# Reading a nanobody interface on RecR

The target, recombination protein RecR from Thalassolituus: MQLPAQYRQLIECFDALPGIGPRAAARMAQHVLEHDSGERLQQAILTARRTLQHCCCCRTYSDLSICPLCTDDERSALHLLVVSGVEDQFRWEEAGYRGGYFVLHGLLSPVAGIGPRQLHLPDLKQRVETLVSAAESSSAENLLVKVVLESSVEADATGQFIEDMLAGFACRVQLLTPGQLAVDLQHARSFSAADHVPAGADK

The starting binder, a nanobody (VHH): QVQLQESGGGLVQAGGSLRLSCAASGSNLKKMPMGWYRQAPGKQRELVAVIYRRITYYADSVKGRFTISRDNAKNTVYLQMDSLRPEDTAVYYCNAFDLGGNGKEYWGQGTQVTVSS

Predicted complex (target, then binder):
């Protein structure tokens, strides 16, 4: 006796998700068929896929072409934080970081076919060029780019590539782990001084 | 309170050019991000280009062929489309959004661009 094809396909869809094994997939399939949360899940997926895009500046998820963080004039134009995912961005926002972001949505991986173009590193380069130009015309301080990635072979390769790519610009590039950034942010709050330089300094 | 009116669409042969215009009326227009989306039949709407202050962005499929520009005196955004291909055929929509409040969006009615082989 075979299970219905539609039920098997539903299980297979959940089984294909990262971190979901066959037994969990089967439980998810039954749950979404038997409970109202299944209908809410279906509608949430449809809505998100129809309405969300990547912000043109930082590539976070947004229903606008440029997200509210990237249009916020009160955020520092002298700080850029490069992270691998949106959950990292949320973590640092909660921790009090108030500069700009760039979200990679992954790391370099030759095995997975993820190169600089797939991570939109040309867009990061263009954004740094823009920020450097603005800093030169309105501030004595250079742009500080912090690349904050969990330690791994892929993260080290990604960070090194970004550092090399940005070497020709008037900016400082720091490669940090999340733990190192957390310490830096706690320290900056204790002194609350020049690292709090207003975005654009009247411009 | 913001109204957007597109113009400049039409039929053109592949390799040709068109210039779309989006005239905006209302207050505080110069601070609004403005851009162009397009929607081909049976496909989802996609971002083509956006301009905000000194920042311009282009979808990969149009980089090097399309240019977005803004005339603040006329409150008008332009999309210069060169080297047009049949796959550029779509309804093109002007979009703007207000940075105040909730990022309220404004849309034009759309203008048809058809690129023949």
């Amino acid at each position: 006796m075979q299970l219905p094809a539609q039920y098997r396909q539903l299980i297979e869809c959940f089984d294909a998700l990262p971190g979901i094994g066959p037994r969990a997939a089967a439980r998810m399939a039954q749950h979404v068929l038997e409970h109202d949360s299944g209908e809410r899940l279906q509608q949430a997926i449809l809505t998100a896929r129809r309405t969300l895009q990547h912000c043109c500046c930082c590539r976070t998820y947004s229903d606008l072409s440029i997200c509210p963080l990237c249009t916020d004039d009160e955020r520092s134009a002298l700080h850029l934080l490069v992270v691998s995912g949106v959950e990292d961005q949320f973590r640092w926002e909660e921790a009090g970081y108030r500069g700009g972001y760039f979200v990679l949505h992954g790391l370099l991986s030759p095995v997975a076919g993820i190169g600089p173009r797939q991570l939109h590193l040309p867009d990061l380069k263009q954004r740094v060029e823009t920020l450097v130009s603005a800093a030169e015309s309105s501030s004595a301080e250079n742009l500080l780019v912090k690349v904050v990635l969990e330690s791994s072979v892929e993260a080290d390769a990604t960070g090194q590539f970004i550092e090399d790519m940005l070497a020709g610009f008037a900016c400082r590039v720091q490669l940090l782990t999340p733990g190192q950034l957390a310490v830096d942010l706690q320290h900056a709050r204790s002194f609350s001084a020049a690292d709090h330089v207003p975005a654009g300094a009247d411009k | 309170q913001v109204q957007l009116q597109e113009s400049g669409g039409g039929l053109v042969q592949a390799g040709g050019s068109l210039r779309l215009s989006c005239a905006a009326s209302g207050s505080n227009l110069k601070k609004m991000p403005m851009g162009w989306y397009r929607q081909a039949p049976g496909k989802q709407r996609e971002l083509v280009a956006v301009i905000y202050r000194r920042i311009t962005y282009y979808a990969d499929s149009v980089k090097g062929r399309f240019t977005i520009s803004r005339d603040n005196a006329k409150n008008t955004v332009y999309l210069q489309m060169d080297s047009l291909r049949p796959e550029d055929t779509a309804v093109y929509y002007c979009n703007a959004f207000d940075l105040g409040g909730n990022g309220k969006e404004y849309w034009g009615q759309g203008t048809q661009v058809t690129v023949s082989s």

The site centres on target loop residues C56, C57, D63 to I66 and D73. Around them lie Q53 in a strand and R49, R50, C70, T71, D123, Q126 and T130 in helices. The binder meets this surface with CDR2, CDR3 and part of its framework.

Numbering runs sequentially along each chain, not by an antibody scheme, and residues belong to the binder unless marked as the target's. Each variant is made from the template, the best design so far, and compared with it. All structures and effects on binding are a model's predictions, plausible perhaps, but never measured.

## Variant 1

Problem: What happens when Y52K/Y57R replaces two CDR2 tyrosines with positively charged residues?

Solution: The variant is far inferior by the score. In the template, Y52 rests against target I66 and T71, and Y57 against target C56. The variant cannot be placed reliably. Flexible, charged chains probably cover this largely nonpolar patch poorly, although neither substitution can be blamed individually.

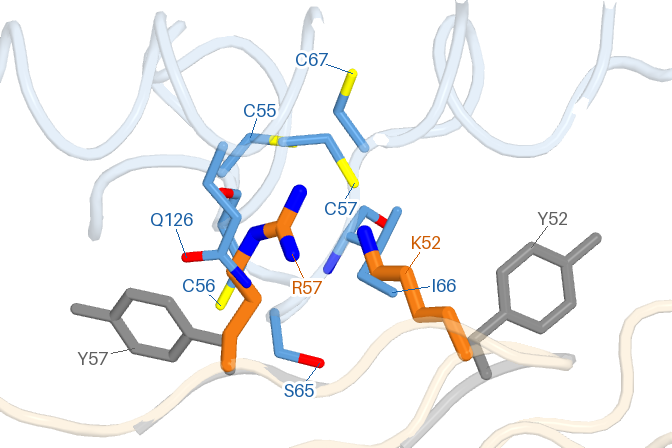
Y52K/Y57R laid onto the template's pose near target C56, C57, S65 and I66, with old side chains gray, new ones orange and target residues blue. Each close-up shows one of several predicted models, with close polar atoms joined by dashes; the discussion ignores those that don't recur across predictions.

## Variant 2

Problem: How does V50R, a long, charged side chain in CDR2, compare?

Solution: By the score, it is far inferior. V50 sits against target C56 and S65, whereas arginine yields no dependable pose. A space suited to valine plausibly offers neither room for arginine nor compensation for its charge.

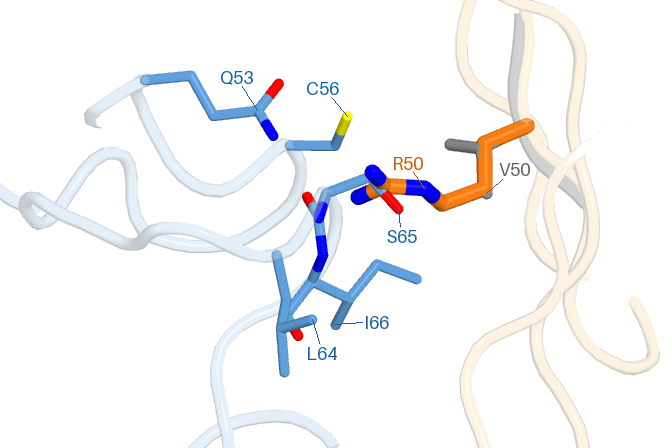
V50R laid onto the template's pose near target Q53, C56 and S65.

## Variant 3

Problem: R53K/R54E keeps one positive charge in CDR2 and reverses its neighbour. What follows?

Solution: This variant is superior by the score and becomes the template. K53 preserves the salt bridge that R53 makes with target D73. Position 54 stays peripheral, grazing target S137 as arginine and target T130 as glutamate. These contacts do not explain the gain, and neither substitution can take sole credit.

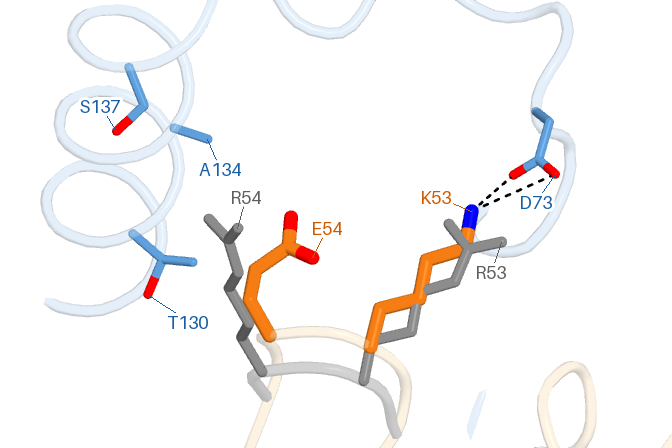
R53K/R54E with target D73, T130 and S137.

## Variant 4

Problem: What comes of E54V/E105F, which makes one glutamate in CDR2 and one in CDR3 hydrophobic?

Solution: The result is far inferior by the score. E54 only brushes target T130, and E105 lies against target L64; after the exchange, the pose is uncertain. Phenylalanine might seem a natural partner for leucine, but one or both positions may prefer a polar group.

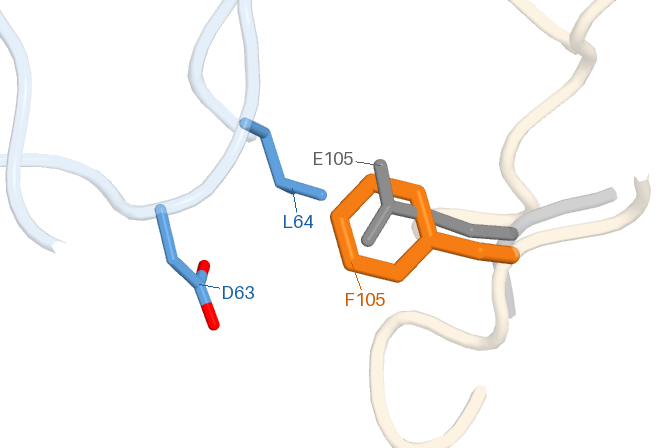
E105F with target D63 and L64.

## Variant 5

Problem: What does an aromatic ring do in CDR2, with I55F?

Solution: The score is essentially unchanged, so the template stays. I55 touches target C57, while F55 reaches target C56 and I66 as well. The position apparently has room for a ring, but the wider contact brings no predicted advantage.

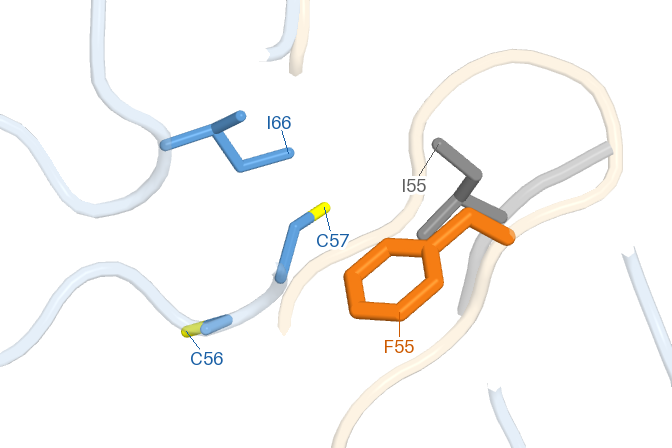
I55F with target C56, C57 and I66.

## Variant 6

Problem: F97W enlarges an aromatic residue in CDR3. How does it fare?

Solution: It proves far inferior by the score. W97 meets target L64 and I66 just as F97 does, and Y52 even gains a hydrogen bond to the backbone of target T71. The contacts alone do not account for the loss, though the larger ring may fit awkwardly.

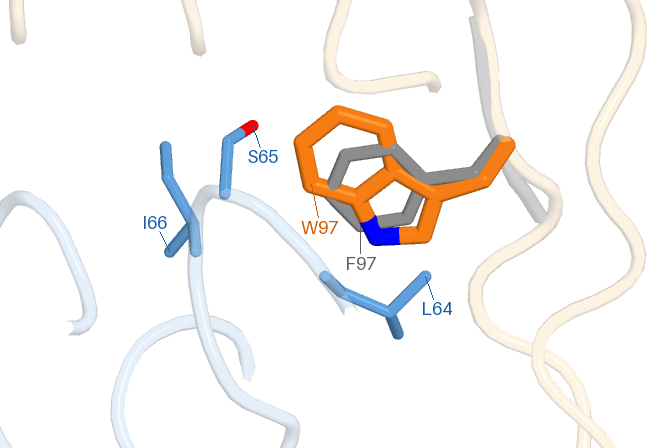
F97W with target L64, S65 and I66.

## Variant 7

Problem: What if Y57N/F97H puts smaller, more polar residues in CDR2 and CDR3?

Solution: The variant is level with the template by the score and is not kept. N57 retains the tyrosine's contact with target C56 and hydrogen-bonds to that residue's backbone. H97 still meets target L64 and I66, adding hydrogen bonds to target S65 and the target I66 backbone. Elsewhere, P33 settles against target I66, and the G100 backbone hydrogen-bonds to target T71. Perhaps the new bonds merely repay the cost of stripping water from polar groups.

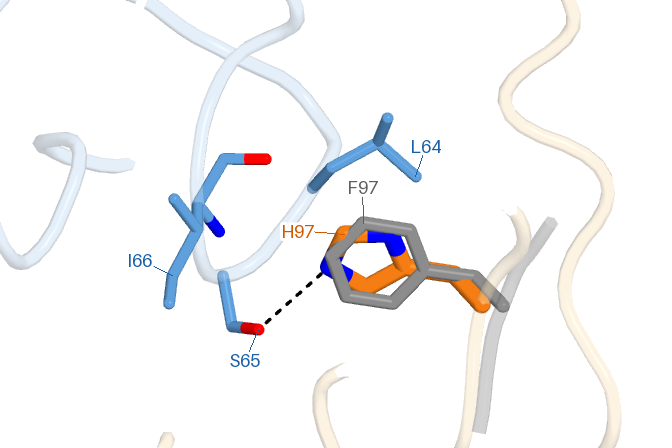
F97H with target L64, S65 and I66.

## Variant 8

Problem: E105Q turns a CDR3 acid into an amide. Does it matter?

Solution: Yes, the variant is superior by the score and takes over as the template. Q105 keeps the contact with target L64 and adds a hydrogen bond to the backbone of target D63, while I55 loses touch with target C57. Glutamine has glutamate's shape, but it can donate a hydrogen bond and brings no negative charge near the target aspartate, which probably explains the gain.

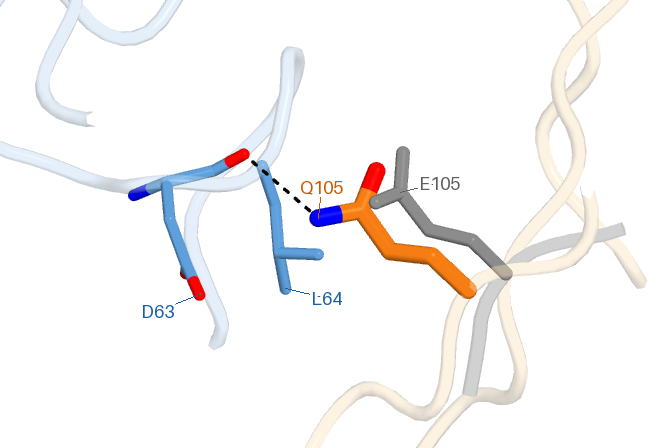
E105Q with target D63 and L64.

## Variant 9

Problem: How does I55F in CDR2 behave now that the template carries Q105?

Solution: Again the score hardly moves, and isoleucine stays. Here I55 has no stable partner, whereas F55 touches target C56, C57 and I66. Two such results suggest that packing at position 55 contributes little.

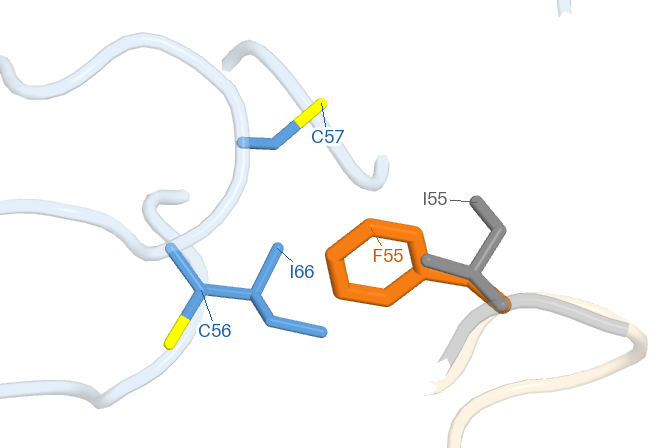
I55F with target C56, C57 and I66.

## Variant 10

Problem: What is the effect of L99W, a much bulkier residue in CDR3?

Solution: The score marks it as far inferior. L99 touches target T71; W99 also spreads over target L64, C67 and P68 and hydrogen-bonds to the target I66 backbone. P33 gains contact with target I66 and T71, and Y52 bonds to target D73. However, two hydrogen bonds disappear: framework Y37 to target Q53, and Q105 to the target D63 backbone. The large ring may win its contacts by shifting the binder at the expense of the wider fit.

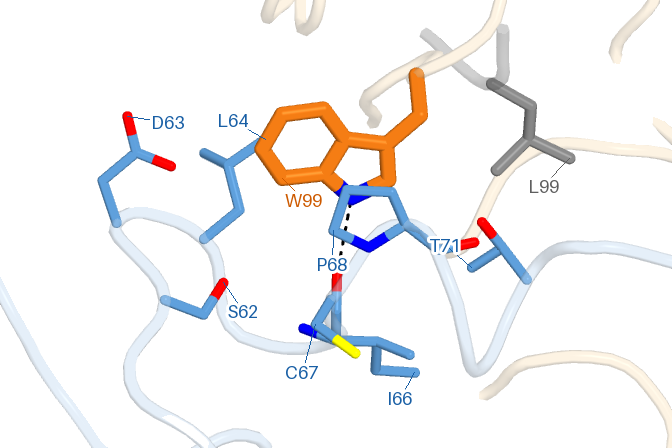
L99W with target L64, I66, C67, P68 and T71.

## Variant 11

Problem: What happens when K53G removes a CDR2 side chain altogether?

Solution: This design is far inferior by the score. Glycine cannot replace the lysine's salt bridge to target D73, and no trustworthy pose emerges. Since arginine and lysine both form that bridge, positive charge here probably anchors the binder, though glycine may also loosen the loop.

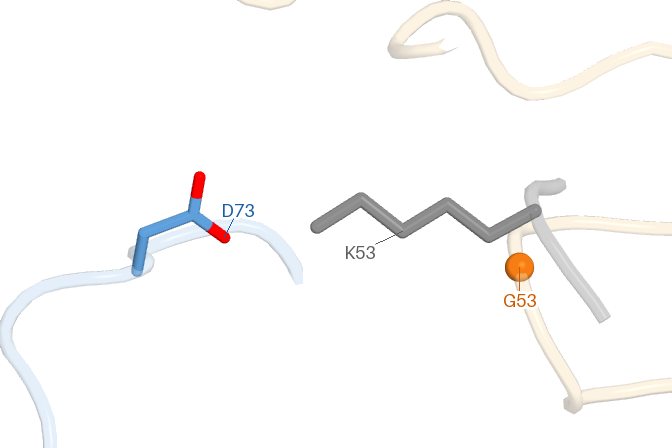
K53G with target D73.

## Variant 12

Problem: Y52H/Y57V makes both CDR2 tyrosines smaller. Where does that leave the design?

Solution: It is far inferior to the template by the score. The tyrosines cover target I66, T71 and C56, and without them the model cannot settle on a placement. Position 57 accepts asparagine in variant 7, so suspicion falls on position 52, but the pair does not isolate it.

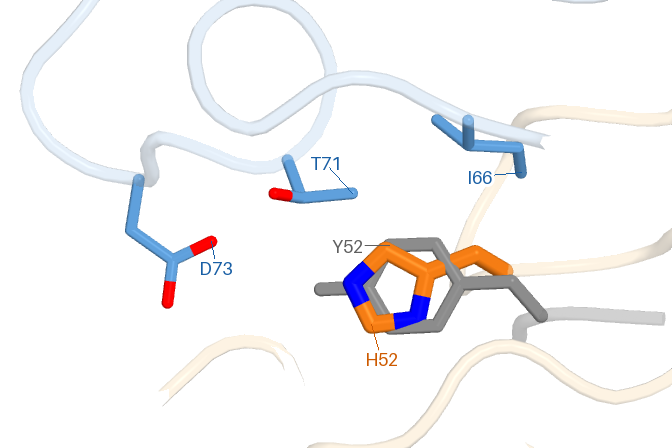
Y52H with target I66, T71 and D73.

## Variant 13

Problem: How does F97I, which trades a CDR3 ring for a branched aliphatic chain, perform?

Solution: By the score it is superior, and it becomes the template. I97 keeps the phenylalanine's contact with target L64 but gives up target I66. Meanwhile, I55 regains target C57 and V50 leaves target S65. Taken with the tryptophan and histidine variants, this suggests that a compact, nonpolar side chain seats best here, even with fewer contacts.

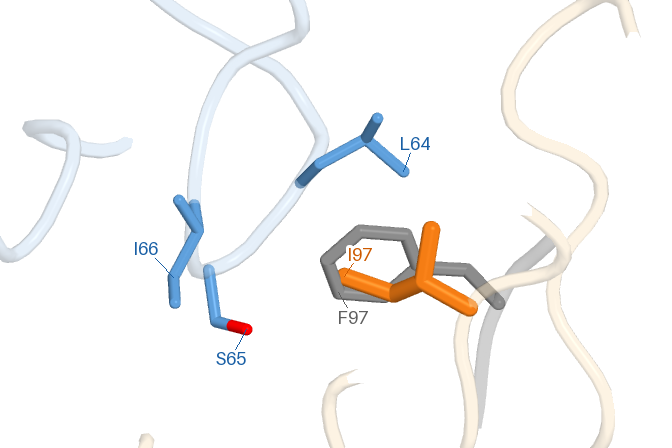
F97I with target L64, S65 and I66.

## Variant 14

Problem: What results from P33L/T56S, in CDR1 and CDR2 respectively?

Solution: The pair is far inferior by the score. P33 only skims target I66 and T71, whereas L33 presses against target I66. S56 loses the threonine's faint contact with target Q126. V50 regains target S65, Y57 picks up target C57 and I66, and I55 loses target C57. These shifts offer no clear explanation; either substitution might disturb the shape of its loop.

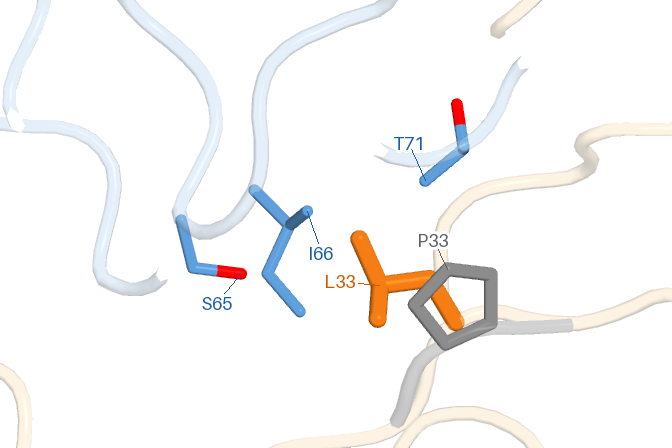
P33L with target S65, I66 and T71.

## Variant 15

Problem: And if the change is Y52D/T56S, entirely within CDR2?

Solution: This too is far inferior by the score. D52 keeps the tyrosine's contact with target I66 but not with target T71, and S56 again has no steady partner. Contact with target C57 passes from I55 to Y57. A short acid covers less surface and may be repelled by target D73, but T56S occurs in both this and the previous variant and could also be responsible.

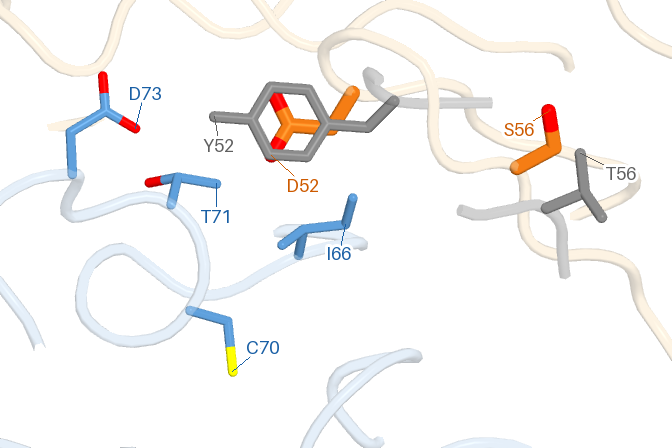
Y52D/T56S with target I66, C70, T71 and D73.

## Variant 16

Problem: What does L99P, a proline within CDR3, do?

Solution: It is comparable by the score, and the template stands. P99 only grazes target T71, against which L99 rests. New contacts join P33 to target T71, framework Q44 to target R50, and I55 to target T130. In exchange, V50 leaves target C56, I55 leaves target C57, and framework K63 loses its salt bridge to target D123. The gains and losses seem to balance.

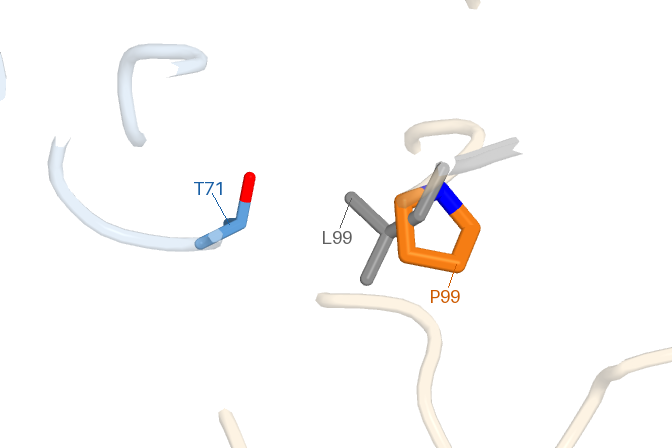
L99P with target T71.

## The resulting design

The best design is variant 13, which carries R53K/R54E/F97I/E105Q. It is far superior to the start by the score, and its interface is predicted with confidence.

Its sequence: QVQLQESGGGLVQAGGSLRLSCAASGSNLKKMPMGWYRQAPGKQRELVAVIYKEITYYADSVKGRFTISRDNAKNTVYLQMDSLRPEDTAVYYCNAIDLGGNGKQYWGQGTQVTVSS

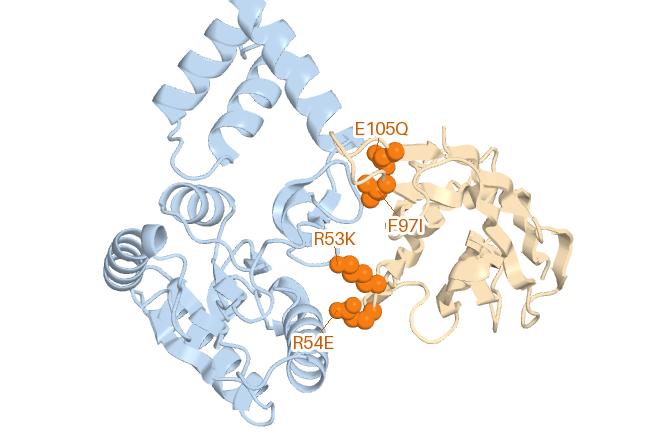
The final complex, with the target pale blue, the binder pale orange and the side chains that differ from the start as orange spheres.

## What this target wants

In CDR2, the predictions favor a positive charge at position 53 facing target D73, as in the K53/E54 pair, and a small hydrophobic residue at 50 against target C56 and I66. They support keeping Y52 over target I66 and T71: every variant replacing it fares badly, though always with a second substitution. Positions 55 and 57, beside the target cysteines, appear more forgiving.

In CDR3, they favor a compact aliphatic residue at 97 and a neutral amide at 105, both against target L64, with a modest-sized residue at 99 beside target T71. Framework Y37, L47 and K63 complete the modelled interface at target Q53, S65 and D123, although no variant substitutes them.

The predictions argue against tryptophan at 97 or 99, arginine at 50 and glycine at 53, and advise caution with the pairs E54V/E105F and P33L/T56S. On this surface, extra contacts alone are a poor guide to predicted binding.